The target is SecB from Pedobacter, a preprotein translocase subunit of the chaperone family that holds bacterial proteins unfolded for export.

Target sequence: MTQVQPKPVIPEKIFIQSINITNAQVNAVAGQTPESWDKIEYRVATKTQFAKDSNDCKIIISTEFRKKGEAEESVISANFTIEFDFIVTNLDDFRTVQNPDQSEENPIIIIQKDLGLALMSIVYSTARGIIMTRTAGTVLDGIILPVIDPESILE

The site centers on an exposed strand, roughly Lys39 to Ala51, flanked by a loop carrying Trp37 and by hydrophobic residues such as Ile148, Ile153 and Leu154. The binder is a 93-residue minibinder whose first strand pairs with that target strand through backbone hydrogen bonds, while its second helix and second strand lie alongside.

Starting binder: SKESFEERAEKAAKKAVKKAKKAAKKRGKKASDAELDSMVKETKEAILEAKENYDSGSDYVVIAVHQFWGIFNPDDGKGEPYLYVNVQFLLLN

This is the structural model for those sequences.
């Protein structure tokens, strides 16, 4: 069987072009704290985009903090959306383009998992710091996204 | 009859959430039916948004969406997520 060795991720070839906070909201009444921190739910969503014809990659991370089981009625909530623009100068080492069989379907792009892990680790860790800074001195002081296994996010 | 993209997106979202529920159960975590239904809705919406982005002629293709939920616990630094969803959008084209 032909077997392709995975290419190693080379950190010196990953460039962060920009980090843009497109939404940052903290909703709370002054002087109010959560009744109990174990009732604060967090939700994280990411969307990964790769350019069709270039070495550009974009990851958008959205986070939401609110009282568990409640929608927008919560007195305490926060939302952050952060866009990360990357250039990966050796992106072609990790990109595989597949064409379906006889049917005239669009090609599909498959990205090697190790690159996805590296980019996601950067995005999640940076978002943790941004959120910690933006909530410092508010009633949500002390919110820090937990350390997680990034393979769990991508699996 | 011909299956619409919206119907395919719903099936994909349900499949992804079912996989997430099964994985959460293996870790001793349980999500309510209401939480699972909400995650299906949000995942389906993300798939539909990815399709709209593709159809608009964007230079970018959405290749993956990930979602995970947890309960914040700042006192001991533990807030393990109880539900993870991963959708590879390029596999849906």
């Amino acid at each position: 069987m032909t077997q392709v060795q995975p290419k190693p991720v080379i950190p010196e070839k990953i460039f962060i072009q920009s980090i843009n906070i497109t939404n940052a909201q903290v909703n709370a009444v002054a002087g109010q704290t959560p009744e109990s921190w174990d009732k604060i739910e967090y939700r994280v969503a990411t969307k990964t985009q790769f350019a069709k014809d270039s070495n550009d990659c974009k990851i958008i991370i959205s986070t939401e903090f609110r009282k568990k089981g409640e929608a927008e009625e919560s007195v305490i909530s926060a939302n952050f959306t952060i866009e990360f623009d990357f250039i990966v100068t050796n992106l072609d080492d990790f990109r595989t383009v597949q064409n379906p069989d006889q049917s005239e379907e669009n090609p599909i792009i498959i990205i090697q998992k190790d690159l996805g892990l590296a980019l996601m680790s950067i995005v999640y860790s940076t978002a943790r710091g941004i959120i910690m800074t933006r909530t410092a001195g508010t009633v949500l002081d002390g919110i820090i996204l937990p350390v997680i296994d990034p393979e769990s996010i991508l699996e | 009859s011909k299956e619409s993209f919206e119907e395919r997106a719903e099936k994909a979202a349900k499949k992804a959430v079912k996989k997430a529920k099964k994985a959460a159960k293996k870790r001793g975590k349980k999500a309510s039916d209401a939480e699972l239904d909400s995650m299906v809705k949000e995942t389906k919406e993300a798939i539909l948004e990815a399709k709209e982005n593709y159809d608009s002629g964007s230079d970018y293709v959405v290749i993956a969406v990930h979602q995970f939920w947890g309960i914040f616990n700042p006192d001991d630094g533990k807030g393990e997520p109880y539900l993870y969803v991963n959708v590879q959008f390029l596999l849906l084209n």

None of these binders has been made or tested, so every structure and outcome here is a prediction.

What happens when the starting design takes V62F, P81R and N93V together? The calculation strongly disfavors the set. On the binder's first strand, Phe62 rests against the target's Lys47 and Gln49, as valine did. In the loops, Arg81 trades proline's contact with target Ile148 for a hydrogen bond to Ser152, and position 93 still only grazes the target. Binder Gly79 loses its hydrogen bond to target Tyr42. No single change can be blamed.

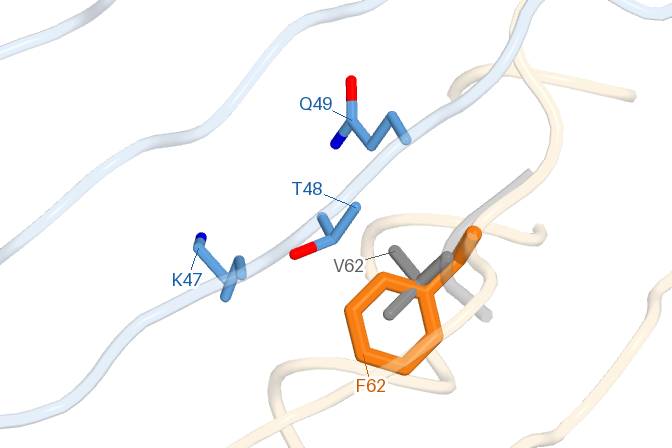
V62F beside target Lys47, Thr48 and Gln49, with the old side chain in gray, the new one in orange and the target's residues in blue. These views use one predicted model apiece and draw its polar contacts as dashes; the text goes by what most predictions agree on, which may be fewer bonds.

How does A64L, in the first strand, compare with the starting design? Predicted affinity is lower. Leucine keeps alanine's backbone pairing with target Thr48 and adds side-chain contact there, but binder Ile63 loses its packing against Thr48, and Val62 against Lys47. The extra bulk may unsettle the neighbors.

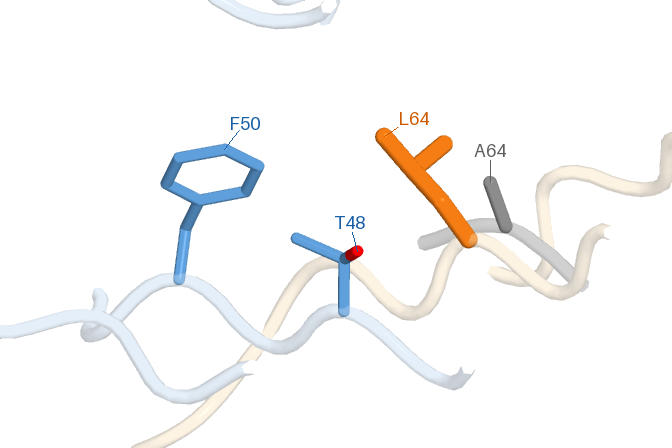
A64L with target Thr48 and Phe50.

What about V62T on its own? It is favored by the calculation and becomes the running best. Threonine has valine's branched shape, with a hydroxyl replacing one methyl. It still leans on target Lys47 and now hydrogen-bonds to Gln49, which valine merely packed against. This partly polar patch seems to suit a residue that can do both.

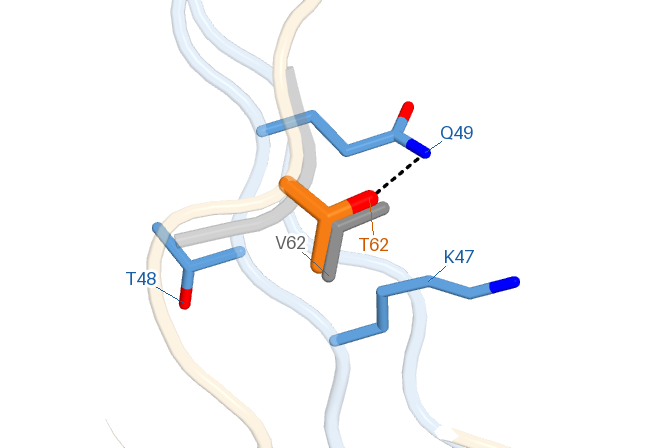
V62T with target Lys47, Thr48 and Gln49.

Suppose we add S38E and H66F? Predicted affinity is essentially unchanged, and neither is kept. On the binder's second helix, Glu38 forms a salt bridge with target Arg43, which serine hardly reached. On the first strand, Phe66 keeps histidine's backbone bond to target Thr46 and its contact with Ile153, but loses Leu154. The effects may be small, or may cancel.

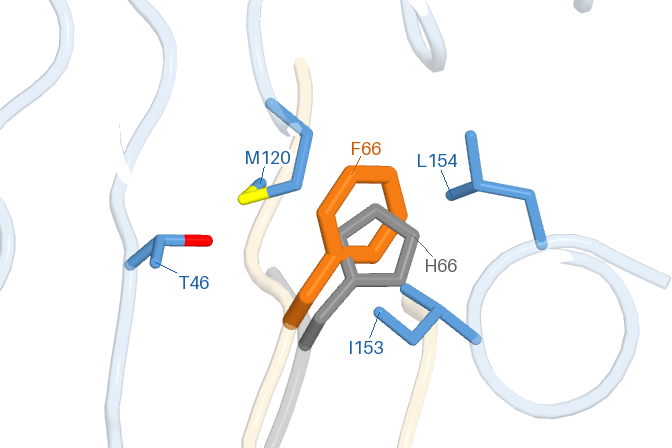
H66F among target Thr46, Met120, Ile153 and Leu154.

What does T62S do to the running best? Predicted affinity drops sharply. Serine retains a hydroxyl, yet both the hydrogen bond to target Gln49 and the packing on Lys47 disappear, and binder Ile63 loses its backbone pairing with Thr48. Threonine's branching, which favors strand conformations, probably helps hold the hydroxyl and the neighboring backbone in place.

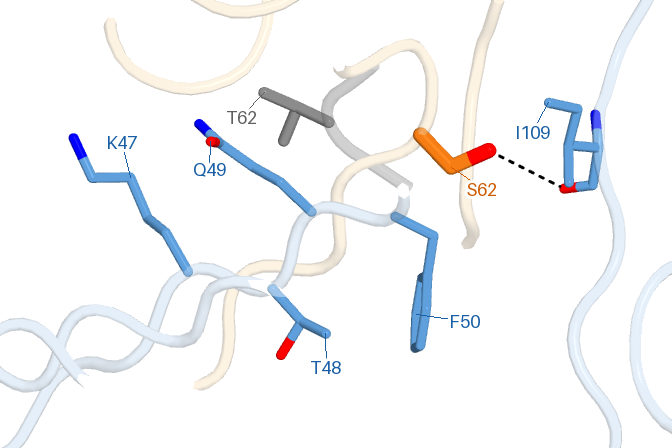
T62S with target Lys47, Thr48, Gln49, Phe50 and Ile109.

How do H66F, F68M and P74K fare together? Predicted affinity is higher, and all three enter the running best. Phe66 packs against target Thr46 and Ile153, where histidine touched Ile153 and Leu154. Further along the strand, flexible Met68 keeps phenylalanine's contacts with target Val44, Tyr124 and Ile148 while giving up Tyr42 and Ile153.

In the following loop, binder Pro74 lay against target Ile40. Lys74 instead packs on Trp37 and Asp38 and hydrogen-bonds to their backbone and that of Pro34. Lysine offers hydrogen-bond donors that proline lacks, a plausible benefit, although the trial cannot apportion credit.

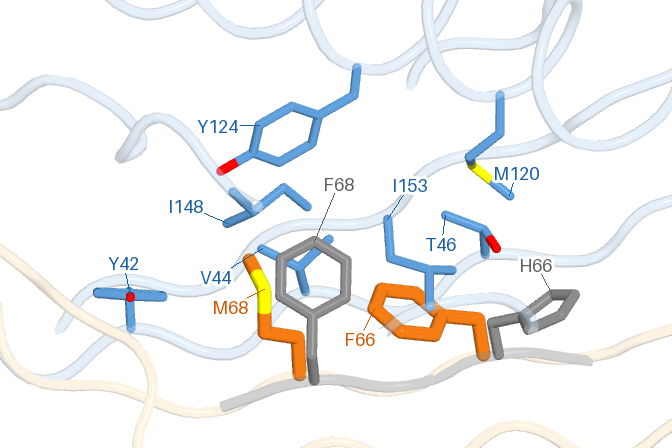
F68M and H66F with target residues including Val44, Thr46, Tyr124, Ile148 and Ile153.

Where do Y54K and F72M take us? The pair is disfavored by the calculation. In the second helix, Lys54 touches target Asn106 without tyrosine's hydrogen bond. In the first strand, Met72 keeps the backbone pairing with target Ile40 and the contact with Ile143, but exchanges Trp37, Gly142 and Ile144 for Tyr42, Phe65 and Leu145. Losing either aromatic ring could explain the result.

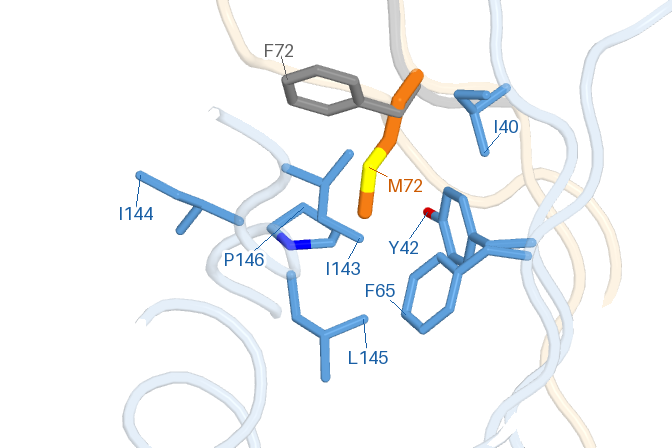
F72M with target residues including Ile40, Tyr42, Phe65, Ile143 and Leu145.

And if the first strand takes Y60P and M68F? Predicted affinity is much lower. Binder Tyr60 spanned target Gln49, Phe50, Ala51, Asp56 and Lys58, whereas proline reaches only Gln49 and Phe50, and neighboring Asp59 loses its backbone bond to target Lys52. Phe68 keeps methionine's contacts and adds target Tyr42. Proline, a poor strand former, is the likelier cause, since earlier running bests carried Phe68, but it is not tested alone.

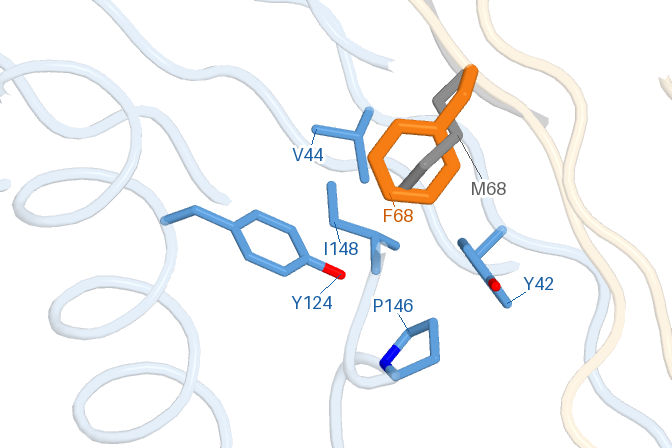
M68F with target Tyr42, Val44, Tyr124, Pro146 and Ile148.

What if F66G removes a side chain altogether? Predicted affinity stays about level, so Phe66 remains. Glycine gives up the ring's packing against target Thr46 and Ile153 but preserves backbone hydrogen bonding to Thr46. The backbone appears to matter more here than the side chain.

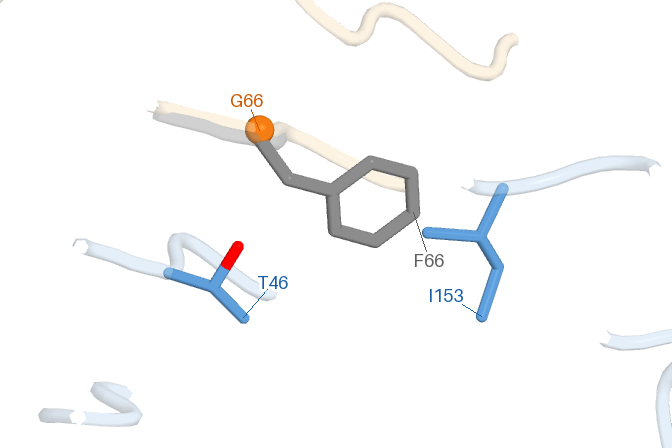
F66G with target Thr46 and Ile153.

What comes of combining S38E with V61E? The calculation favors the pair, and both join the running best. Glu38 again reaches target Arg43 with a salt bridge that serine cannot make. On the first strand, Glu61 keeps the backbone bond to target Phe50 but drops valine's contact with Lys52, which binder Tyr54 now touches. Added negative charge may suit these basic surroundings, though Glu61 forms no salt bridge. S38E brought no net gain alongside H66F, so the benefit may depend on V61E or on the changed background.

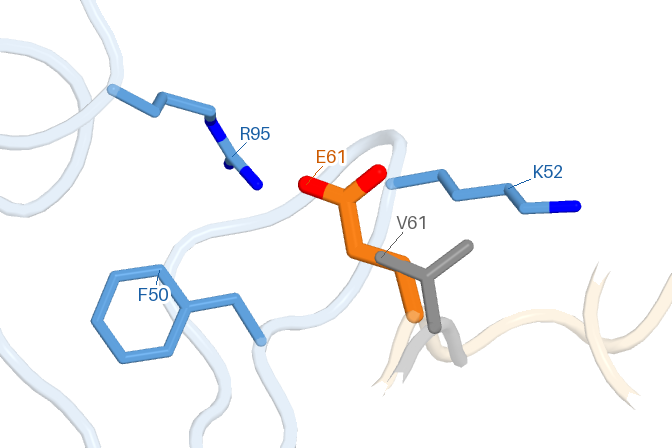
V61E with target Phe50, Lys52 and Arg95.

How does the first strand respond to Y60W and I63Y? Predicted affinity falls. Trp60 retains tyrosine's contacts and adds target Cys57. Tyr63 keeps isoleucine's backbone bond to target Thr48 and its contact with Phe50, but swaps packing on Thr48 for Ile109 and Ile111. Elsewhere, binder Asn86 loses its hydrogen bond to the backbone of target Leu154. The larger rings touch more, yet may shift how the binder sits.

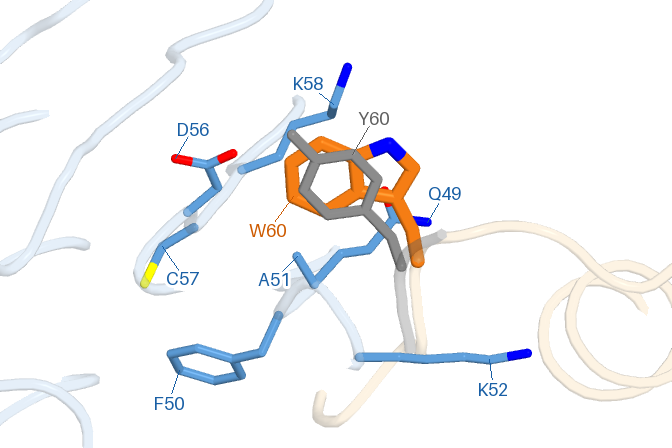
Y60W with target residues including Gln49, Phe50, Ala51, Asp56, Cys57 and Lys58.

What follows from P81T, in the loop between the binder's strands? The change is disfavored by the calculation. Proline only brushed the target, while threonine hydrogen-bonds to its Tyr42. However, binder Gly79 loses its own bond to Tyr42, and Tyr84 its contact with target Ile153. The Gly79 bond also vanished in the trial containing P81R, suggesting that proline helps shape this loop.

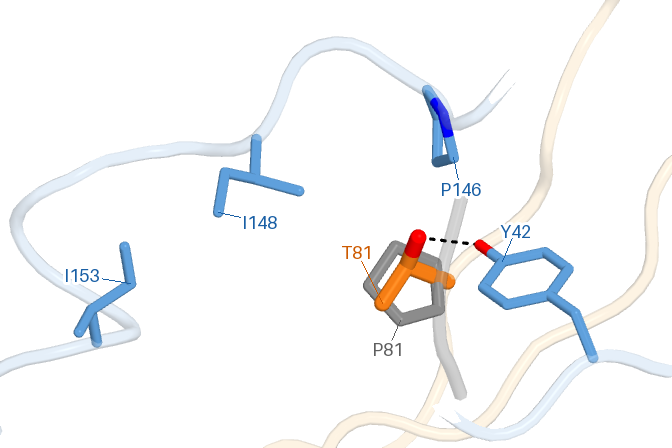
P81T with target Tyr42, Pro146, Ile148 and Ile153.

What do F66L and L91M produce? The calculation shows no real preference, and the running best stands. Leu66 covers target Thr46 and Ile153 as phenylalanine did, though it misses Leu154. In the binder's tail, Met91 loses leucine's contact with target Ile109. Neither lost contact seems essential, consistent with the earlier tolerance of glycine at binder position 66.

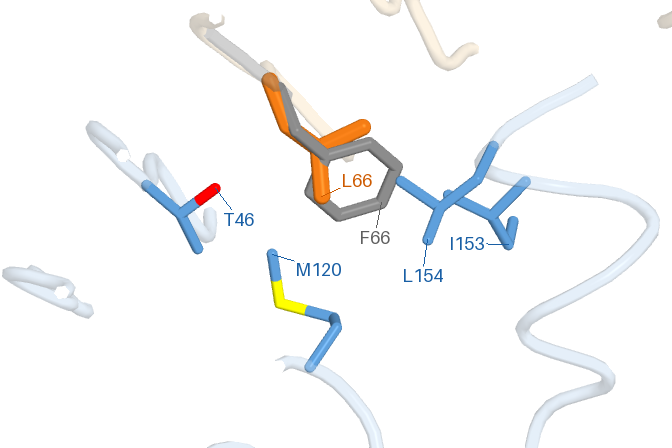
F66L with target Thr46, Met120, Ile153 and Leu154.

How do G70A, Y82V and Q88L work out? They are heavily disfavored by the calculation. On the first strand, Ala70 keeps glycine's backbone bond to target Tyr42 and adds a methyl against that residue, while binder Gly79 loses its bond to it. Positions 82 and 88, on the second strand, have no lasting target contact before or after. Crowding at Tyr42 is possible, but so is a disturbance of the binder's own fold.

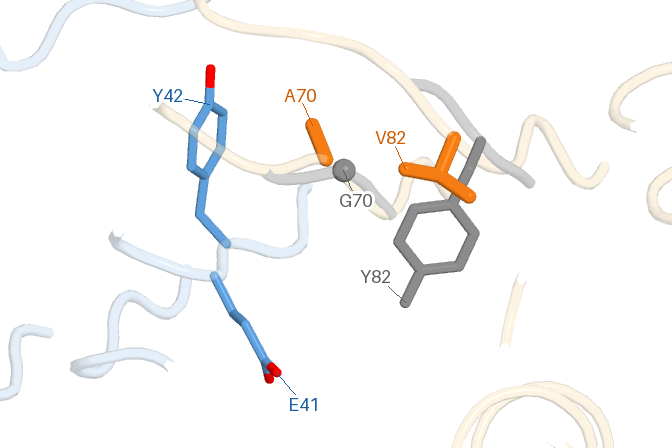
G70A and Y82V with target Glu41 and Tyr42.

What happens with N53S, G70F and N93S? Predicted affinity is far below that of the running best. Binder positions 53, in the second helix, and 93, in the tail, lose only glancing contacts. Phe70 keeps the backbone bond and sets its ring against target Tyr42, Val44 and Pro146, while distant contacts from binder Tyr54 and Ser58 to target Lys52 disappear. Both trials replacing Gly70 fare very poorly, hinting that a side chain here displaces the strand, though neither isolates the change.

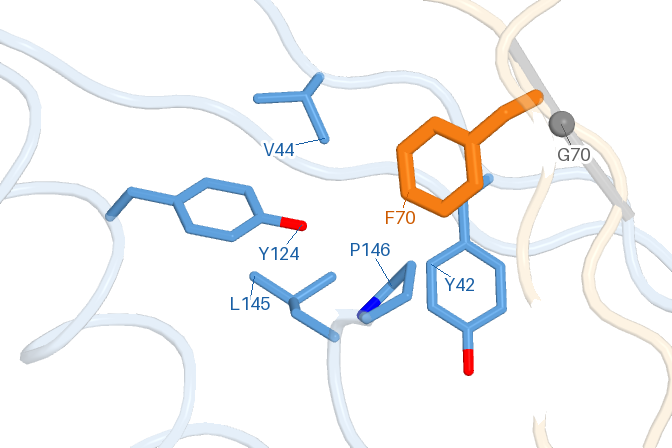
G70F with target Tyr42, Val44, Tyr124, Leu145 and Pro146.

The best design overall carries S38E, V61E, V62T, H66F, F68M and P74K. Its predicted affinity is much higher than that of the starting design, and its interface is modelled with confidence.

Final binder: SKESFEERAEKAAKKAVKKAKKAAKKRGKKASDAELDEMVKETKEAILEAKENYDSGSDYETIAVFQMWGIFNKDDGKGEPYLYVNVQFLLLN

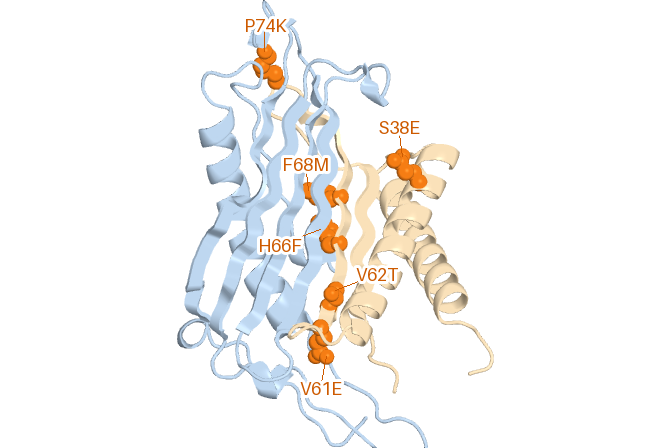
The whole final complex, with the target in pale blue, the binder in pale orange and the side chains that differ from the start as orange spheres.

So what does this target want? The predictions favor a binder strand, positions 60 to 72, closely paired with the target's backbone from Phe50 to Ile40. The clearest side-chain preference is a small, branched hydrogen-bonding residue, threonine, at binder position 62, facing target Lys47 and Gln49. Single changes also support alanine over leucine at 64 and proline over threonine at 81, while position 66 tolerates very different sizes.

Less certainly, because the changes came in groups, the predictions favor binder Tyr60 and Ile63 near target Phe50, hydrophobic Met68 against Val44, Tyr124 and Ile148, glycine at 70, aromatic Phe72 by Trp37, and Lys74 bonding to that loop's backbone. They also lean toward keeping binder Tyr54 and placing glutamates at 38, opposite target Arg43, and at 61. They argue against serine at 62, proline at the start of the strand, and added bulk or new hydrogen bonds that come at the expense of neighboring contacts.